Side-chain replacements in a nanobody against an anti-sigma factor antagonist

The nanobody covered a mostly helical surface, with a few adjoining loop residues, on the anti-sigma factor antagonist of an Oscillospiraceae bacterium. All structures and binding effects described here came from computation, not measurement.

Target sequence: MNSDSSVEIVTQGKTVTAYLKGEIDHHNAGALRQRIDEAVTHRQPEILSLDFAGVSFMDSSGIGLVMGRYRLIENTGCQFYITNLSPHAYKVMQLAGLEKIAMLKKRKDERK

Starting nanobody: EVQLVESGGGLVQAGGSLRLSCVASGIDIGRYAWAWYRQPPGNERDWVATIFDDETNGADSVKGRFTVSRDNAKNTLYLQMNSLEPEDTATYYCWDALHEIWGQGTLVTVSS

Predicted structure:
């Protein structure tokens, strides 16, 4: 399993955006969760966004990333976005019921 | 190959309880996201609840009445259904988010 993954945290005003990159699986999801949680706890944002544009592969650990971050912010009034999902990732997250806890956005169709 | 087998359905009176089981083979349920769906007679499948690790989320219509859990030693996913109502009558399916695999379903009938 390729363990090359990272997250870049960008804070702008009251928005925290976590740009996920590489492959997300159960080997590396814990470190990604910790980085995002530290940023959210420190900044207490009004908007949290998880951006998937740089994600090349995702197993069901991506569902866990979303559910766990929702638990962290659910009683804070923070809005929760999941952006730039591939069509497959979007469908998987829909089937897991995640539209009930976050705004799911697909990538724009930029023919590659 | 991955297989999911639901069991535990049956006829129960309103106000009663049932526990559904989903036994998985070919995968380890502790590392993946799992969901329960239900299909009422003549209707589309509706999401019931999702579990990943210790994180759970369920539909508003079943919150407080249904609990999803797992037993990693038995490779089994459970749906505990309490305070059943006639509108809970449906065929219940478990679903594996990663492989997009459904079980065969187990019928639950709630009589008034």
């Amino acid at each position: 399993m390729n363990s090359d993954s990272s997250v870049e945290i960008v804070t702008q005003g009251k928005t925290v955006t976590a740009y996920l990159k590489g492959e997300i699986d159960h080997h590396n999801a814990g470190a990604l969760r910790q980085r995002i949680d530290e940023a959210v706890t420190h900044r207490q944002p009004e908007i949290l966004s998880l951006d998937f544009a740089g994600v090349s592969f995702m197993d069901s650990s991506g569902i866990g990333l979303v559910m766990g971050r929702y638990r962290l912010i659910e009683n804070t009034g923070c809005q929760f976005y999941i952006t730039n999902l591939s069509p497959h990732a979007y469908k998987v997250m829909q089937l897991a019921g995640l539209e009930k806890i976050a705004m799911l956005k697909k990538r724009k169709d930029e023919r590659k | 190959e991955v297989q999911l087998v639901e069991s535990g359905g049956g006829l129960v009176q309103a106000g009663g309880s049932l526990r559904l089981s989903c036994v998985a083979s070919g995968i380890d349920i502790g590392r993946y996201a799992w969901a329960w769906y239900r299909q009422p007679p003549g209707n589309e499948r509706d999401w019931v609840a999702t579990i990943f690790d210790d994180e759970t989320n369920g539909a508003d219509s079943v919150k407080g009445r249904f609990t999803v859990s797992r037993d990693n030693a038995k490779n089994t996913l459970y749906l505990q259904m309490n305070s059943l109502e006639p509108e809970d009558t449906a065929t219940y399916y478990c679903w594996d988010a990663l492989h997009e695999i459904w079980g065969q379903g187990t019928l639950v009938t709630v009589s008034s």

Residues are numbered sequentially along each chain, not by an antibody scheme. Every replacement was made in the binder and compared with the parent sequence, meaning the best design up to that point.

Trial 1. Introduced into the parent sequence, N57L greatly boosted predicted binding. Asn57 in CDR2 had only grazed target Met67, Arg71, Gly97, Lys100 and Ile101. Leucine packed against target Ile101, and binder Asp60 gained a salt bridge to target Lys100. A nonpolar side chain probably suited this largely hydrophobic patch better than an amide. Leu57 was carried forward.

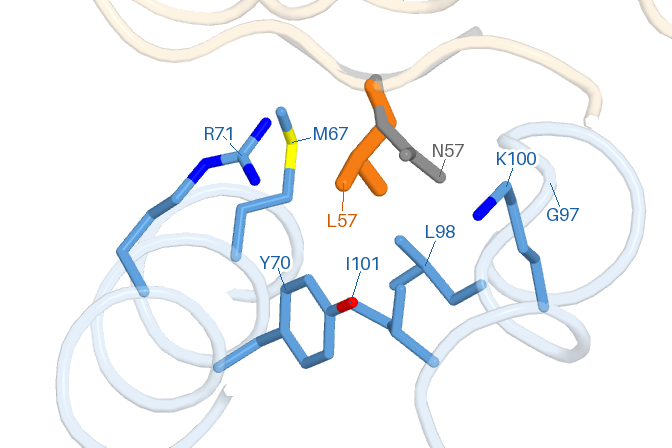
N57L near target Met67, Lys100 and Ile101, with the old side chain gray, the new one orange and target residues blue. Only one of the repeated predictions is pictured each time, with dashes for its possible hydrogen bonds; the text follows the consensus of the predictions, so the two can differ.

Trial 2. For the binder carrying T50M and A59I, both in CDR2, predicted association was strongly disfavored relative to the parent sequence. Thr50 had packed on target Ala96 and hydrogen-bonded to its backbone, while Ala59 had just brushed target Lys100. The variant could not be placed reliably on the target. Losing the threonine hydroxyl was a plausible cause, though either replacement could have contributed.

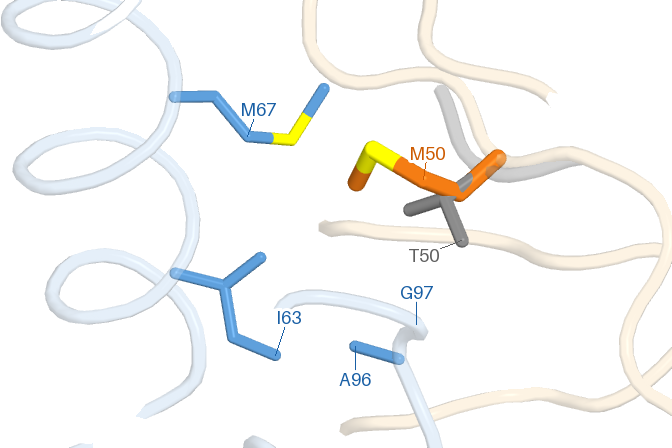
T50M laid onto the earlier design's pose, near target Ile63, Met67 and Ala96.

Trial 3. The replacements were A33L and A59P, and the predicted hold on the target was much looser. In CDR1, Leu33 still packed on target Ile63 but lacked the backbone hydrogen bond that Ala33 had made to target Ser60. Pro59 made no lasting contact. Binder Thr50 also lost its packing on target Ala96, and binder Asp60 its salt bridge. Either the bulkier leucine or the rigid proline may have shifted the fit.

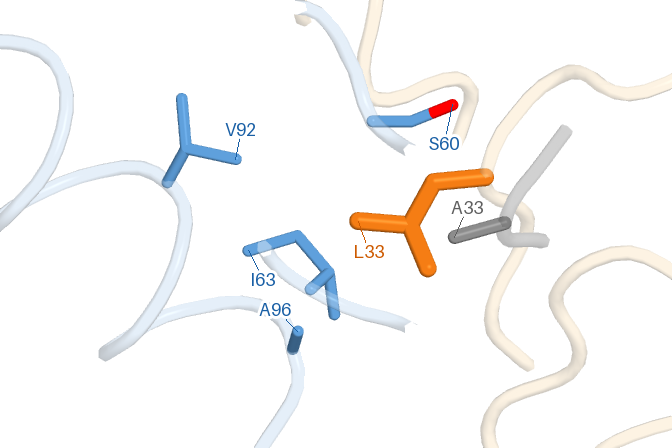
A33L beside target Ser60, Ile63, Val92 and Ala96.

Trial 4. Together, T50S, L57F and L98I severely impaired predicted binding. No dependable pose remained to compare with the parent's contacts, Thr50 on target Ala96, Leu57 on target Ile101 and CDR3 Leu98 lightly on target Asp59. Serine retained a hydroxyl, so that group alone was not enough to preserve the complex in this combination.

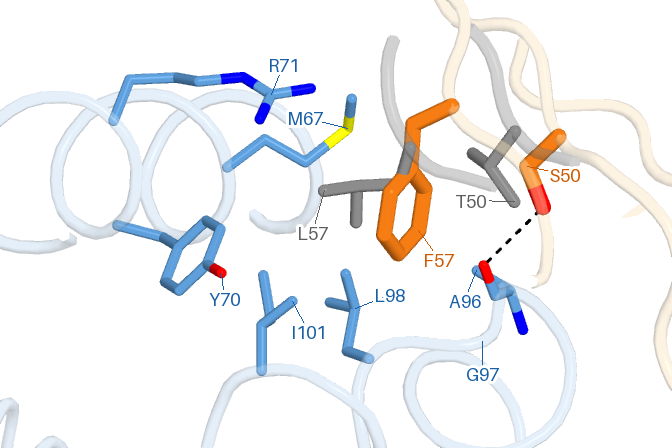
L57F and T50S near target Met67, Ala96 and Ile101.

Trial 5. With E55D in CDR2, predicted association was favored over the parent sequence. Glu55 had formed a salt bridge with target Arg71. Aspartate kept it and also packed against target Met67 and Arg71, which suggested that the shorter acid sat more snugly against the helix. Asp55 was carried forward.

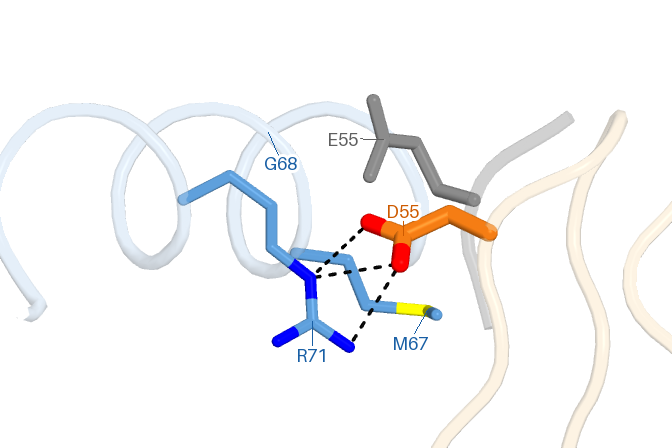
E55D beside target Met67, Gly68 and Arg71.

Trial 6. After G58Y in CDR2, the predicted hold was neither tighter nor looser. Gly58 had been in marginal contact with target Lys100. The tyrosine ring found no steady partner, and binder Leu98 lost its packing on target Asp59. The parent sequence stood.

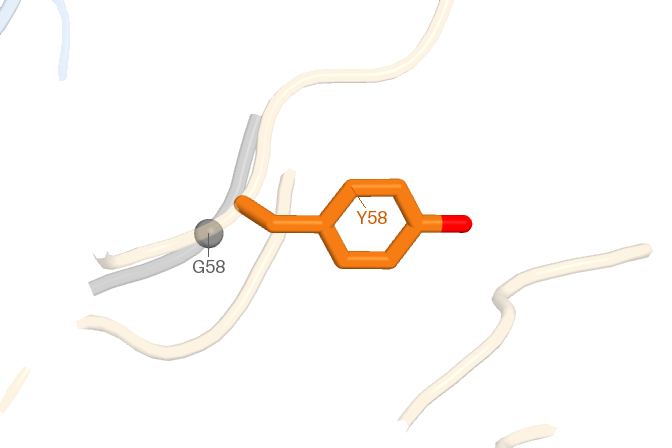
G58Y, with no target residue close enough to be drawn.

Trial 7. Placed in CDR1 of the parent sequence, D28T and Y32H boosted predicted binding. Position 28 made no steady contact before or after, and His32 only skimmed target Ser60, as Tyr32 had. The contacts did not explain the gain. Both replacements were carried forward.

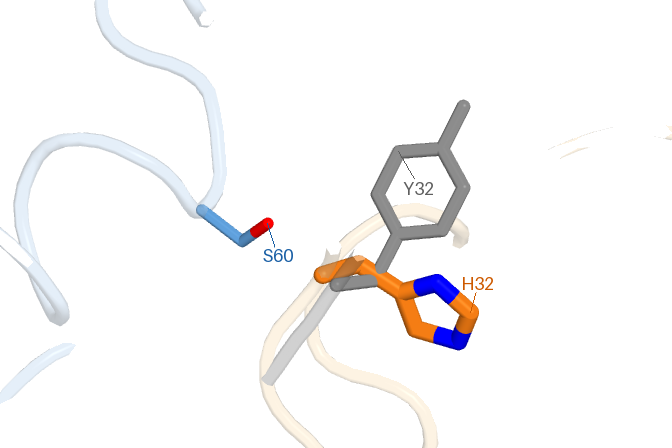
Y32H near target Ser60.

Trial 8. For the binder carrying H32Y, T50L and L57I, predicted association was disfavored. Leu50 packed on target Ile63, Met67 and Ala96 but could not make threonine's hydrogen bond. Ile57 added target Met67 to its Ile101 contact, and Tyr32 stayed at the fringe of target Ser60. Binder Ala33 lost its backbone bond to that serine. Extra nonpolar packing apparently did not repay the lost hydrogen bonds, although no single replacement could be blamed.

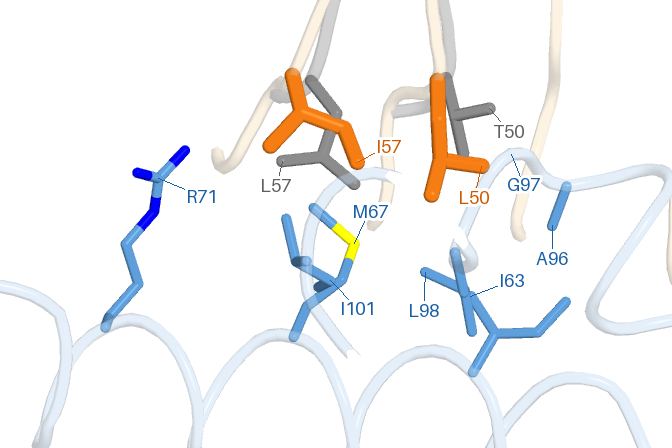
L57I and T50L near target Ile63, Met67, Ala96 and Ile101.

Trial 9. The replacement was R31G in CDR1, and the predicted hold was essentially unchanged. Arg31 had lain near the like charge of target Arg33, whereas glycine only brushed target Ser60. Any repulsion there seemed to matter little, and Arg31 stayed.

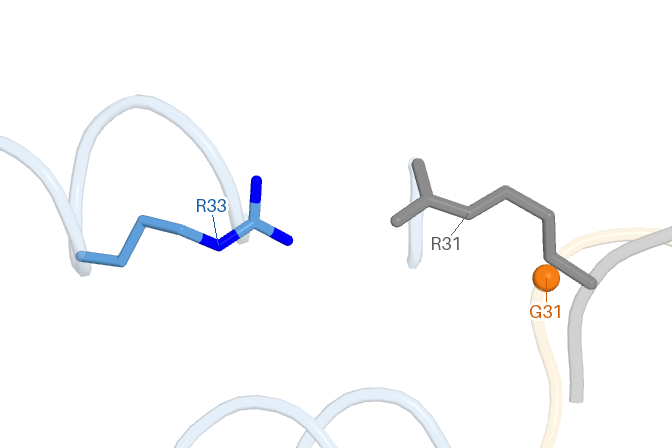
R31G near target Arg33.

Trial 10. Introduced together, D55W and L57V impaired predicted binding. Trp55 spread over target Arg33, Gly64, Met67, Gly68 and Arg71 but gave up aspartate's salt bridge. Val57 packed on target Met67 and Lys100 as well as Ile101. Binder Thr50 gained packing on target Met67, while binder Trp95 lost it on target Val92. Broader contact thus brought no benefit, perhaps because the charge pair was gone.

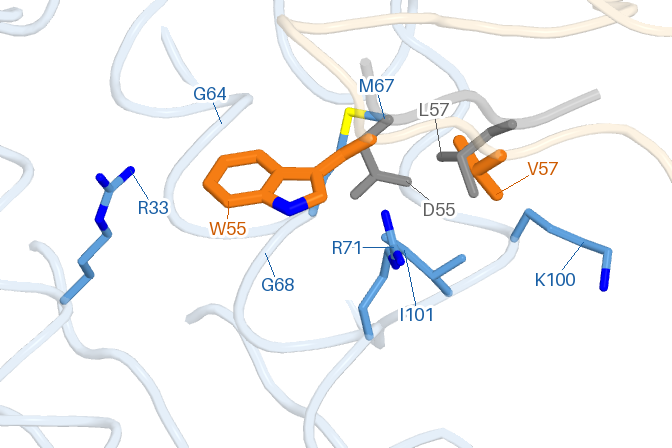
D55W and L57V near target Arg33, Met67, Arg71 and Ile101.

Trial 11. With R31G, L98E and E100L, predicted association was on par with the parent sequence. Gly31 again removed the charge near target Arg33. In CDR3, Glu98 turned leucine's faint contacts into packing on target Asp59, despite the like charge, and hydrogen bonds to the side chain and backbone of target Ser60. Leu100 lost glutamate's hydrogen bond and packing with target His88, and binder Trp95 no longer packed on target Val92. Gains and losses may have cancelled, and nothing was kept.

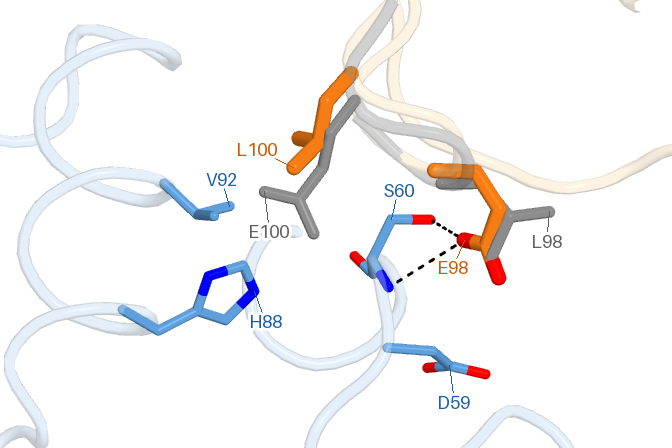
L98E and E100L near target Asp59, Ser60, His88 and Val92.

Trial 12. H32K left the predicted hold about the same. Lysine, like histidine, hardly reached target Ser60. Binder Ala33 lost its backbone bond to that serine without evident cost, so this bond was probably not decisive by itself. His32 stayed.

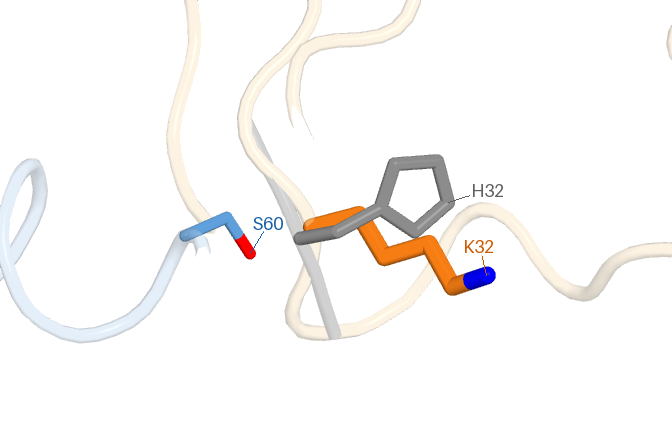
H32K near target Ser60.

Trial 13. Applied to the parent sequence, T50D, G58Y and A97P sharply impaired predicted binding, and the pose became uncertain. Aspartate would have put a charge where Thr50 met target Ala96. Proline could have strained CDR3, where Ala97 had lightly touched target Ser60 and Ile63. Since G58Y alone had been neutral, these two were the likelier causes.

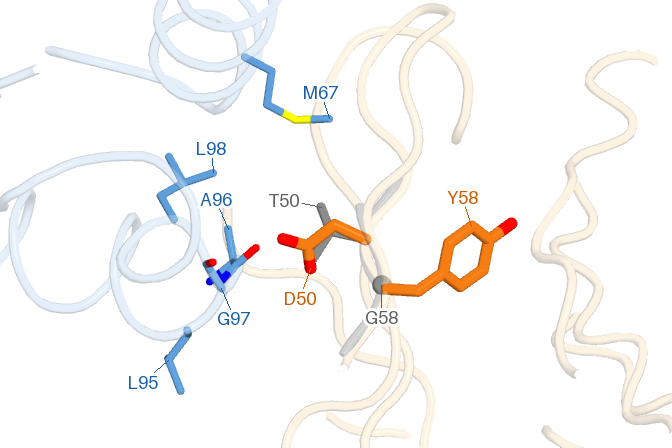
T50D and G58Y laid onto the earlier design's pose, with target Met67, Leu95 and Ala96.

Trial 14. For the binder carrying F52I in CDR2, predicted association was disfavored. Phe52 had rested on target Ser61 and Gly64. Isoleucine packed instead on target Ile63, Gly64 and Met67, and binder Ala33 lost its backbone bond to target Ser60. A flat ring probably covered the small residues of this helix better than a branched chain.

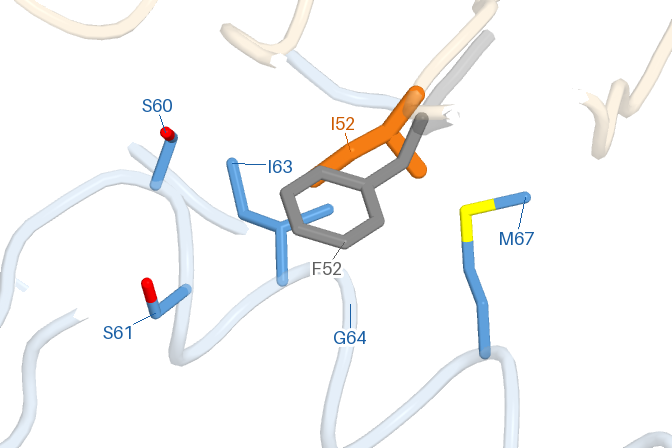
F52I beside target Ser61, Ile63, Gly64 and Met67.

Trial 15. The replacements were T50Q and D55G, and the predicted hold was far looser, with no trustworthy pose. Glutamine may have been too long for threonine's place against target Ala96, and glycine removed the side chain that had engaged target Met67 and Arg71. Their effects could not be separated.

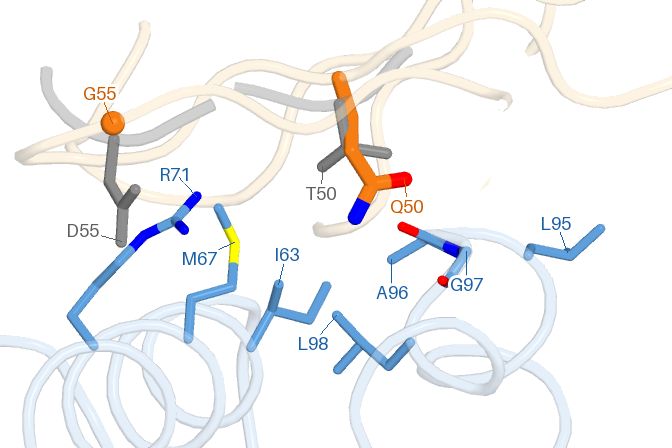
T50Q and D55G laid onto the earlier design's pose, near target Met67, Arg71 and Ala96.

Trial 16. On its own, F52G impaired predicted binding. Packing on target Ser61 and Gly64 gave way to a slight touch on target Met67. Binder His32 gained a hydrogen bond to target Ser60, but binder Asp55 lost its salt bridge and binder Trp95 its packing on target Val92. The ring therefore seemed to steady contacts beyond its own.

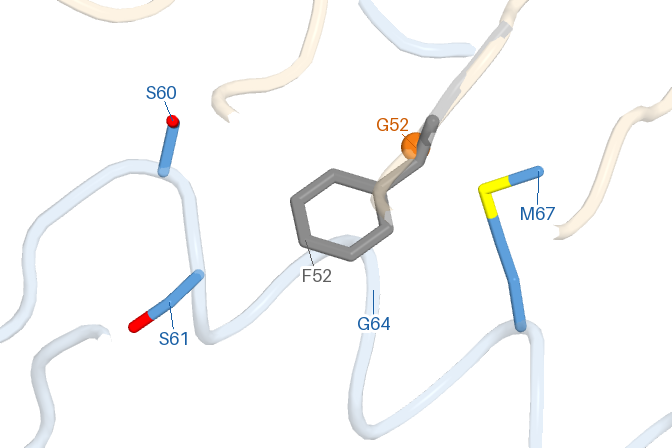
F52G beside target Ser60, Ser61, Gly64 and Met67.

Trial 17. With W34L, G58Y and L98E, predicted association was favored over the parent sequence. Position 34 in CDR1 had no steady contact either way, and Tyr58, like glycine, only grazed target Lys100. Glu98 again packed on target Asp59 and hydrogen-bonded to target Ser60. Binder Arg31 gained packing on target His26, and binder Thr50 on target Met67. The glutamate offered the most visible explanation, but it was never tested alone. All three replacements were carried forward.

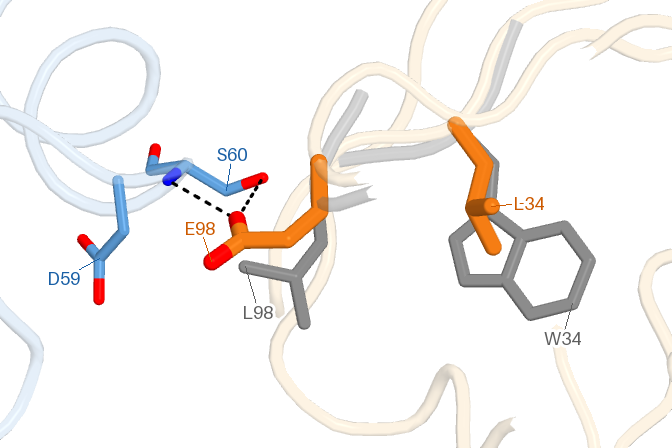
L98E and W34L, with target Asp59 and Ser60.

Trial 18. After Y58L, the predicted hold was neither tighter nor looser. Leucine lacked even tyrosine's faint contact with target Lys100, and binder Asp60 lost its salt bridge to that lysine. Neither interaction appeared essential, and Tyr58 stayed.

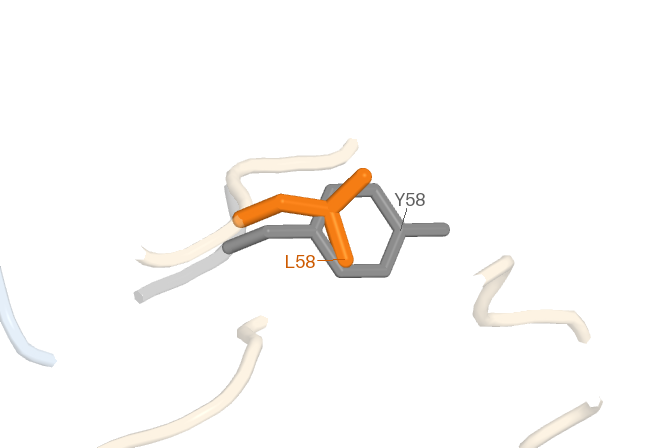
Y58L, with no target residue near enough to be drawn.

Trial 19. Introduced into the parent sequence, F52G and E98M impaired predicted binding. Gly52 lost the ring's packing on target Ser60, Ser61 and Gly64. Met98 still packed on target Asp59, without the like charge, but made no hydrogen bonds to target Ser60. Binder Asp53 gained a salt bridge to target Arg33, while binder Leu57 lost packing on target Met67. Because F52G alone had already been harmful, the cost of E98M remained unclear.

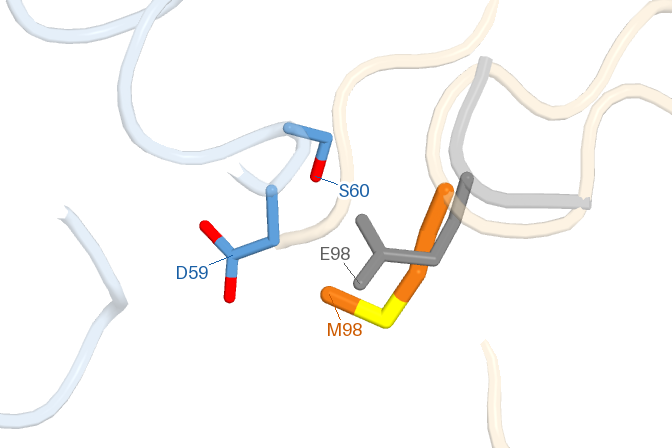
E98M beside target Asp59 and Ser60.

The best design came from trial 17 and carried D28T, Y32H, W34L, E55D, N57L, G58Y and L98E. It had a confidently modelled interface and was predicted to bind far better than the starting nanobody.

Final nanobody: EVQLVESGGGLVQAGGSLRLSCVASGITIGRHALAWYRQPPGNERDWVATIFDDDTLYADSVKGRFTVSRDNAKNTLYLQMNSLEPEDTATYYCWDAEHEIWGQGTLVTVSS

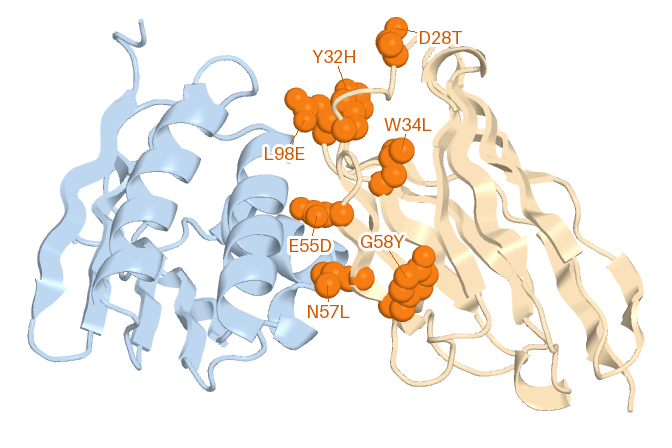
The whole final complex, with the target pale blue, the binder pale orange and side chains that differ from the start as orange spheres.

The predictions favored a nonpolar core ringed by hydrogen bonds. At its center, binder Thr50 packed on target Met67 and Ala96 and bonded to the Ala96 backbone. Binder Tyr37, Trp47 and Trp95, never varied, lay along the target stretch from Val92 to Lys100. Around this core, the favored binder side chains were leucine at 57 for target Met67, Tyr70 and Ile101, an aromatic ring at 52 over target Ser61 and Gly64, and a small alanine at 33 beside target Ile63. A short acid was favored at binder position 55, although in the final model it packed on target Met67 without the Arg71 salt bridge. More tentatively, glutamates suited binder positions 98 and 100, facing target Ser60 and His88, while position 58 tolerated varied side chains.

The predictions argued against removing the Phe52 ring and against replacing Thr50, since every variant there fared worse, though always alongside other replacements. The two proline variants, also combinations, did poorly as well. Added bulk that came at the expense of a hydrogen bond or salt bridge was not favored.